The target was a thioesterase family protein from Corynebacterium.

Target sequence: MVKSILEKTYAFRYTIPEGKTVPDLYPDEDEFASMPPIFATGFTVGLLELACIKHLDSEKLLNPGEMSLGFGVNIRHTAPCTEGVELEVRAKCIMQARNRFKWEVSATLGELVIATGVHERICVNRDVFTNEVDRSMSLYGGKTLRDGL

Starting binder sequence: NQYLFINLFFYEKDGYDIMAFIYKNKDGDYLAVRYLQPIDDPGGDYKKEVTPITEEEYEELLQ

The predicted pose of the binder on its target:
Amino acid sequence: MVKSILEKTYAFRYTIPEGKTVPDLYPDEDEFASMPPIFATGFTVGLLELACIKHLDSEKLLNPGEMSLGFGVNIRHTAPCTEGVELEVRAKCIMQARNRFKWEVSATLGELVIATGVHERICVNRDVFTNEVDRSMSLYGGKTLRDGL
Amino acid sequence: NQYLFINLFFYEKDGYDIMAFIYKNKDGDYLAVRYLQPIDDPGGDYKKEVTPITEEEYEELLQ
Repeated sequence: MVKSILEKTYAFRYTIPEGKTVPDLYPDEDEFASMPPIFATGFTVGLLELACIKHLDSEKLLNPGEMSLGFGVNIRHTAPCTEGVELEVRAKCIMQARNRFKWEVSATLGELVIATGVHERICVNRDVFTNEVDRSMSLYGGKTLRDGL
Repeated sequence: NQYLFINLFFYEKDGYDIMAFIYKNKDGDYLAVRYLQPIDDPGGDYKKEVTPITEEEYEELLQ
């Protein structure tokens, strides 16, 4: 029996640490390295994704051996913030169809909206997915995920 | 013939949640490696199917 989290909200607080600024995204690329050290859009997207992952975990929705994969992101990053501020991060599930989920997500600093949008995830078996990824990436010379165990 | 990974799809069909890795060789032949999980058996084992597909079938997945 699949538990419904439709219309439920997960929220947590996140203090922006060192190393999440625009220069930190691709420090070898001059276009990023020269930018002001504000909380990067890319890390903001990752933070919103984390809220959705935490929501699934808190509701114990993953079957044994499962993980979720992000596959949809539509985010507006509408205000800057910097290291040391504490954000409230929220994910509200707005669609659940078997192993597929969609959330409305937000990050706020008090009344200031930092980012909002929609994120989508799908639950799969971790070992099955990673084994086939290893095969698919090795043909391109990619690093193996599963070796060493 | 060496097949290269060219696309990944997730879809539901015929009572299965499907994860499909699509490969293509230099001659233009497509191969689908599909992992099928019954929608009524969440957490159950995947069936693995490895079949050729046509260009038309591949283009249908792109939609």

All structures and binding outcomes here came from prediction, and none was measured.

## Round 1: G15E

Binder G15, in a loop, had no steady contact with the target. The mutation to glutamate was predicted to make the binder bind far worse, and the starting design remained the reference. The variant could not be placed on the target with confidence. The contacts offered no explanation, though the loop may need a backbone conformation that glycine adopts more easily.

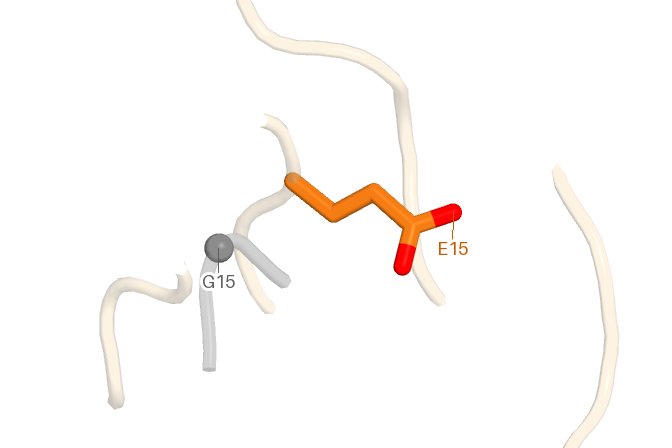
Close-up of G15E, with the old side chain in gray and the new one in orange; target residues, blue in these close-ups, are too distant to appear here. Throughout, dashed lines are the polar contacts of just the one model drawn; the text follows the consensus of the predictions, so the two can differ.

## Round 2: V33Q

V33, on the binder's third strand, rested against E132 in a target helix. The model indicated impaired binding for V33Q, so it was dropped. No reliable binding arrangement emerged. Valine's branched side chain favors strands, and a longer, polar glutamine may have supported this part of the sheet less well.

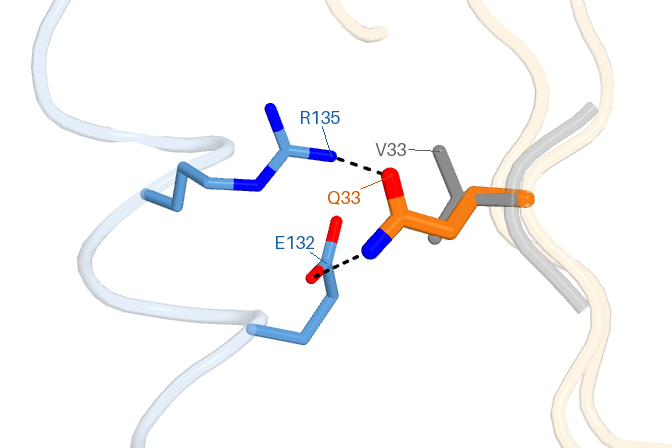
Close-up of V33Q with target E132 and R135.

## Round 3: Q2E

Q2, in the loop at the binder's N-terminus, only grazed target L139. The modeled complex suggested that Q2E tightened binding, and this variant became the reference. The glutamate made the same glancing contact, so the contacts did not account for the gain.

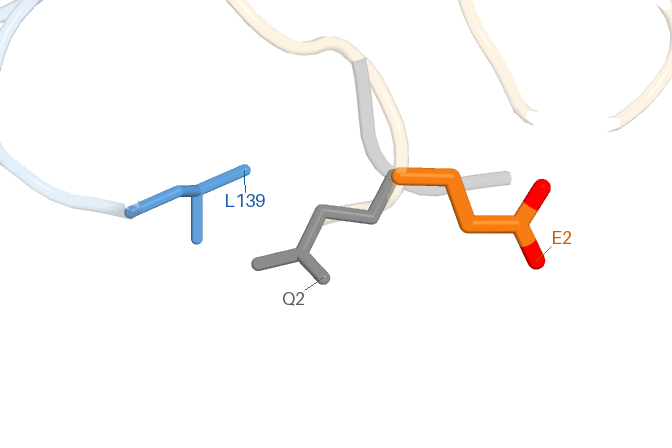
Close-up of Q2E with target L139.

## Round 4: F21D

F21, on the binder's second strand, lay against target helix residues F129, E132 and V133. For the F21D variant, predicted affinity fell steeply, and the reference was kept. The model found no convincing complex. Aspartate probably failed both by uncovering a hydrophobic patch and by bringing a negative charge near target E132.

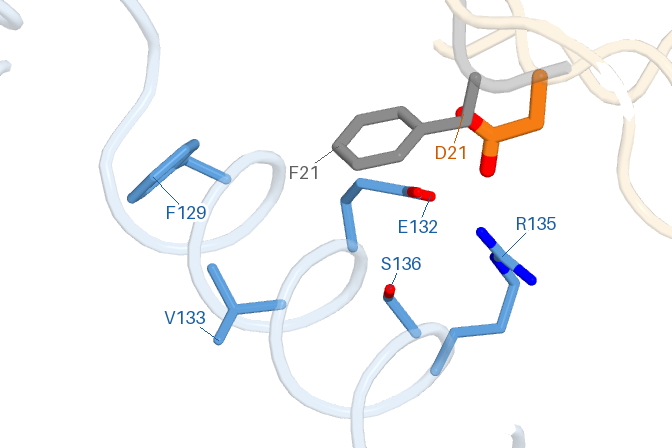
Close-up of F21D with target F129, E132, V133, R135 and S136.

## Round 5: I39D

Binder I39 sat in a loop, against the target's loop residue R98. The computed interface for I39D was likely worse than that of the reference, and the mutation was discarded. The aspartate still touched R98 but formed no salt bridge. Elsewhere, binder L4 lost target Y140 and binder V33 lost target E132. Nonpolar surface against the arginine seemed more useful here than an opposite charge.

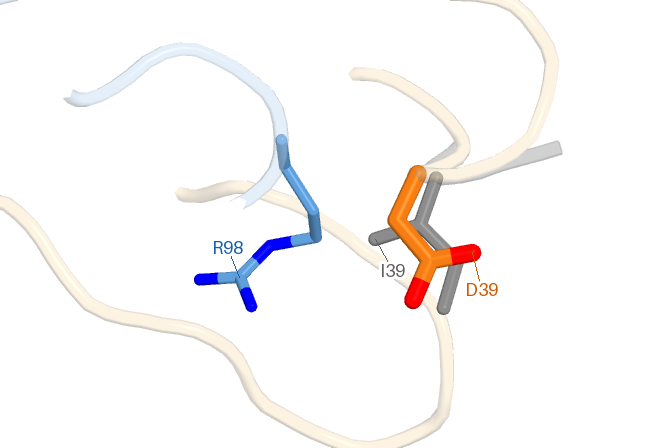
Close-up of I39D with target R98.

## Round 6: Y23T

Y23, on the binder's second strand, hydrogen-bonded to target E132 and leaned on S136. Y23T was predicted to make binding much weaker and was not kept. The binder's position on the target became uncertain. Threonine also carries a hydroxyl, but it was presumably too short to reach E132 or cover the helix as the ring had.

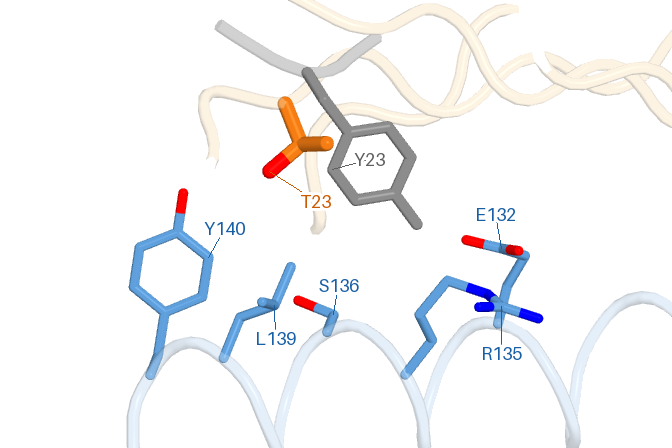
Close-up of Y23T with target E132, R135, S136, L139 and Y140.

## Round 7: L4Q

L4, on the binder's first strand, nestled against target helix residues L139 and Y140. The model reported impaired binding for L4Q, leaving the reference unchanged. Glutamine reached the same two residues. The likely cost was chemical, since a polar amide gives up favorable interactions with water when pressed against nonpolar side chains.

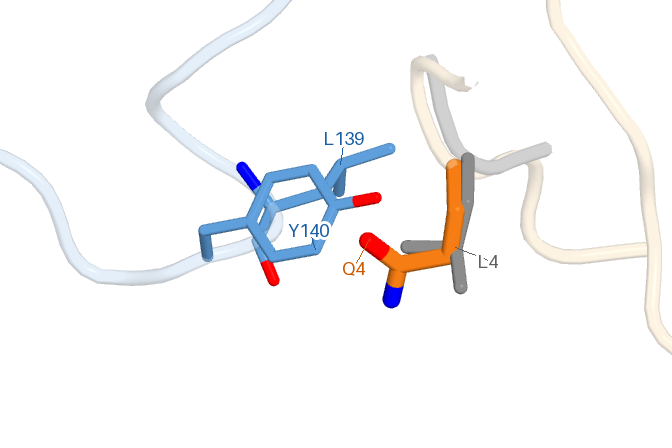
Close-up of L4Q with target L139 and Y140.

## Round 8: I39F

The binder's I39, which contacted target R98, was next changed to phenylalanine. The modeled complex suggested tighter binding, and I39F joined Q2E in the reference. The partner was still R98. An aromatic ring can lie along an arginine's aliphatic stem and interact with its positive charge, which could explain why phenylalanine ranked above isoleucine and aspartate below it.

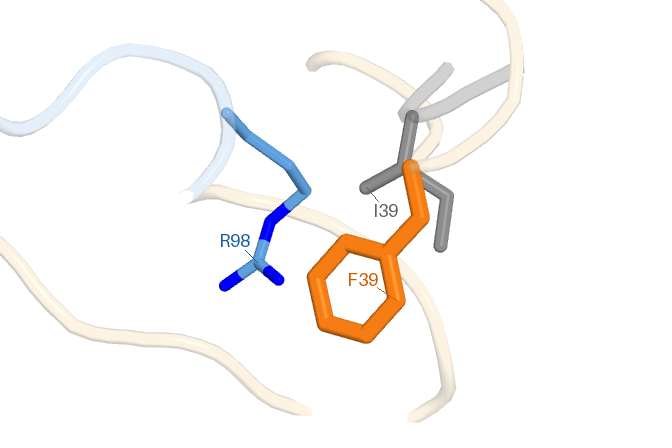
Close-up of I39F with target R98.

## Round 9: D17L

D17, on the binder's second strand, lay against target R98 and formed a salt bridge with it. Predicted affinity dropped sharply for D17L, which was set aside. Leucine touched target R98 and N99, but the salt bridge was gone, as was the contact between binder M19 and target V124. The added packing apparently could not replace the charge pair.

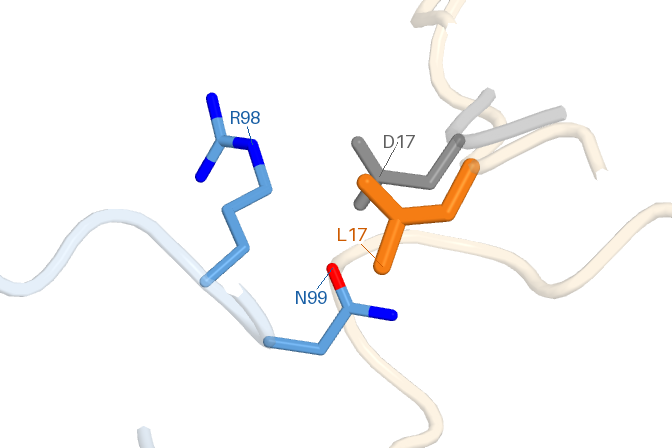
Close-up of D17L with target R98 and N99.

## Round 10: F21W

Binder F21, facing target F129, E132 and V133, was changed to tryptophan. The computed interface was likely better than that of the reference, and F21W was carried forward with Q2E and I39F. Tryptophan kept all three partners and added target S136, although binder M19 lost target V124 and binder V33 lost target E132. The larger ring probably covered more of the helix, consistent with the poor showing of the small, charged aspartate here.

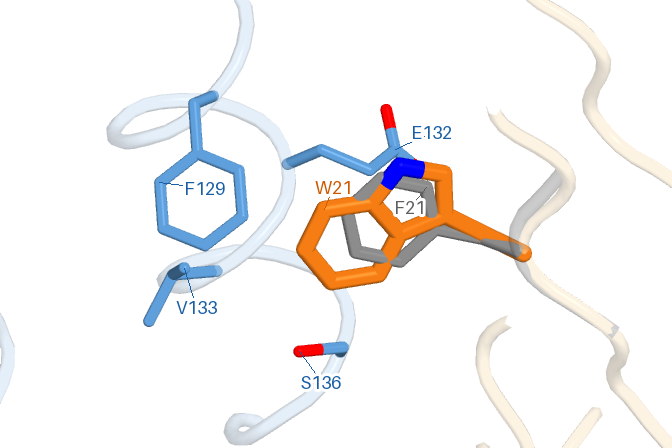
Close-up of F21W with target F129, E132, V133 and S136.

## Round 11: F5N

F5, on the binder's first strand, packed against target S136 and M137 and made a backbone hydrogen bond to Y140. F5N was predicted to make the binder bind worse and was not retained. Asparagine kept the backbone bond and the S136 contact, even adding a hydrogen bond to S136, but no longer reached M137. Binder W21 and Y23 also lost target S136, and binder M19 lost target F129. The ring may have helped seat the neighboring strand against the helix.

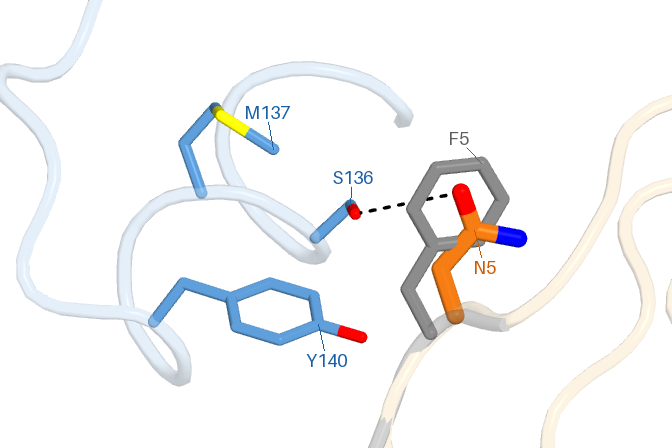
Close-up of F5N with target S136, M137 and Y140.

## Round 12: D17L

D17L was tried again, now with W21 in the binder, where D17 still touched target R98 and formed a salt bridge with it. The model indicated severely impaired binding, and the reference stood. Leucine again contacted target R98 and N99 without a charge pair. No other contacts were lost this time, which pointed to the missing salt bridge as the main cost.

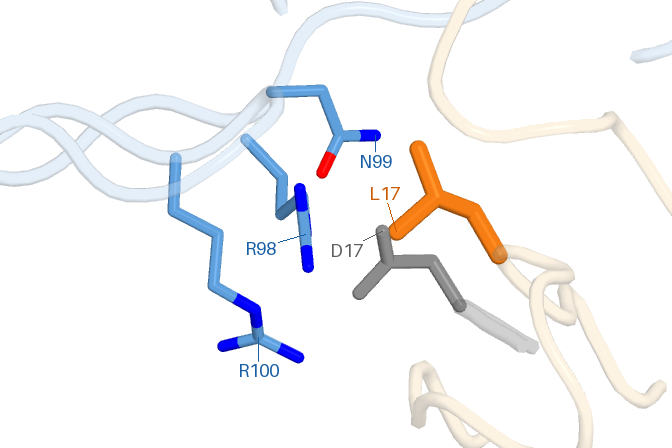
Close-up of D17L with target R98, N99 and R100.

## Round 13: F5M

Binder F5, with its ring against target S136 and M137 and its backbone bonded to Y140, was changed to methionine. The modeled complex suggested that this loosened binding, so F5 stayed. Like asparagine, methionine preserved the S136 contact and the backbone bond but lost M137. Hydrophobicity alone seemed insufficient, and the ring's bulk and shape were probably needed to span both helix residues.

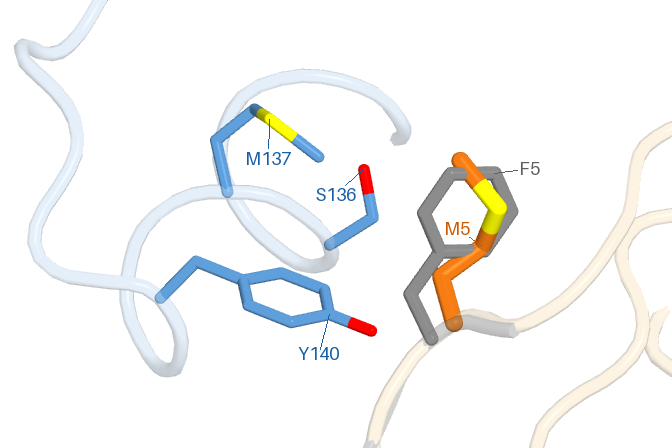
Close-up of F5M with target S136, M137 and Y140.

## Round 14: D17W

Binder D17, the salt-bridge partner of target R98, was replaced with tryptophan. Predicted affinity fell far below that of the reference, and the variant was dropped. Tryptophan left R98 and settled against target N99, I122 and V124, while binder Q37 gained a hydrogen bond to N99. As with leucine, new contacts did not appear to compensate for removing the negative charge.

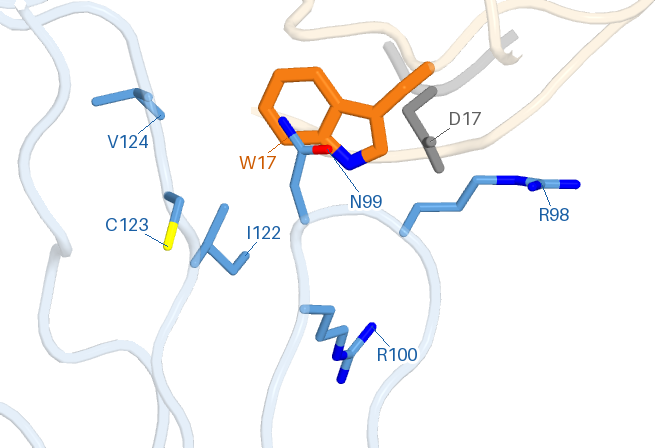
Close-up of D17W with target R98, N99, R100, I122 and V124.

## Round 15: Q37E

Q37, on the binder's third strand, just brushed target N99. The computed interface for Q37E was likely worse, and glutamine was retained. The new carboxylate lay close to E66 on a target strand. Because the two side chains are nearly the same size, repulsion between like charges was the probable cause.

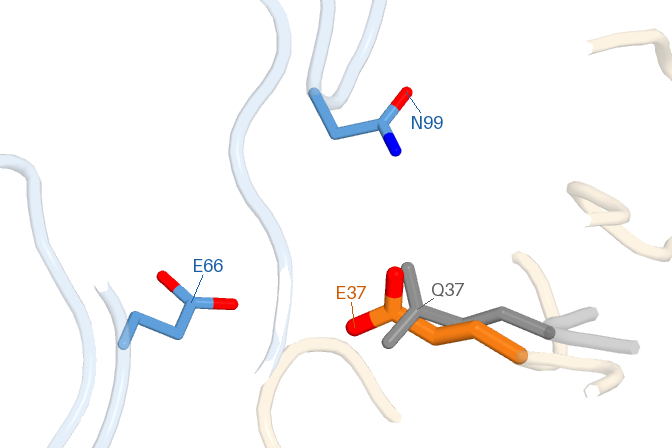
Close-up of Q37E with target E66 and N99.

## Round 16: Y46F

Y46, in a binder loop, hydrogen-bonded to the backbone of target N125 and packed against N125 and V128. Y46F was predicted to make binding far worse and was discarded. Phenylalanine kept only the V128 contact. The mutation removed just a hydroxyl, so that group's hydrogen bond probably anchored the loop to the target.

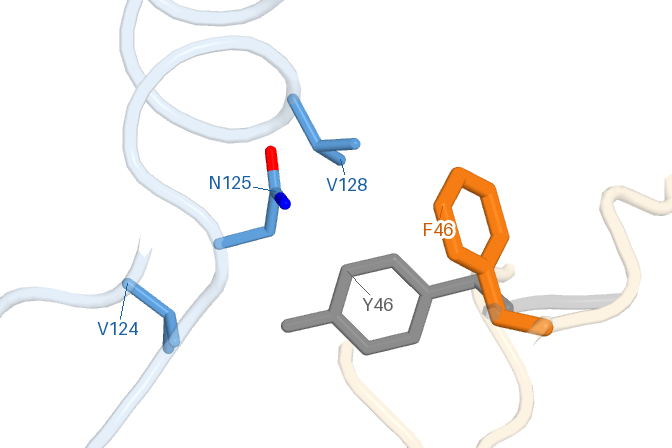
Close-up of Y46F with target V124, N125 and V128.

## Round 17: P42L

Binder P42, in a loop, made only faint contact with target N63. The model indicated impaired binding for P42L, and the reference was unchanged. Leucine now lay against target R98 and N99, but these contacts did not explain the decline. Losing proline's rigidity may have unsettled the loop carrying binder F39 and Y46.

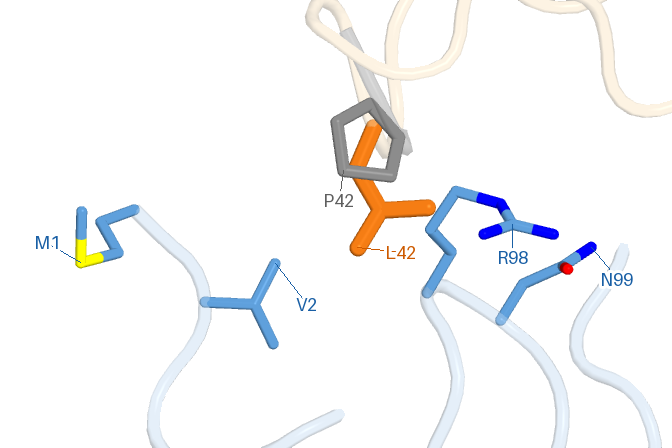
Close-up of P42L with target M1, V2, R98 and N99.

## The final design

The best design carried Q2E, I39F and F21W. It was predicted to bind far better than the starting design, with a confidently modeled interface.

Final binder sequence: NEYLFINLFFYEKDGYDIMAWIYKNKDGDYLAVRYLQPFDDPGGDYKKEVTPITEEEYEELLQ

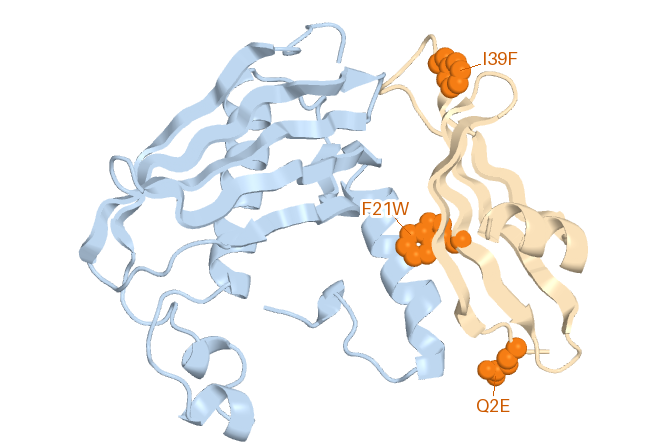
The whole final complex, with the target in pale blue, the binder in pale orange and the side chains that differ from the start as orange spheres.

## What the predictions favor

Along the target helix from V128 to Y140, the predictions favor large nonpolar and aromatic binder side chains. These are leucine at position 4 for L139 and Y140, phenylalanine at 5 for S136 and M137, tryptophan at 21 over F129, E132, V133 and S136, and tyrosine at 23 for a hydrogen bond to E132. Binder position 46 calls for tyrosine, whose hydroxyl can reach the backbone of target N125.

At target R98, the predictions favor both an acid at binder position 17 and an aromatic ring at 39. Glutamate at binder position 2 is also preferred, for unclear reasons. Binder F10, E12, M19 and Y35 contact the target in the final model, but their importance was not tested.

The predictions argue against smaller or polar substitutes for the binder's helix-facing residues, against trading the D17 salt bridge for hydrophobic bulk, and against a negative charge at position 37 near target E66. Binder G15, V33 and P42 also appear best left alone, although only one substitution was tried at each.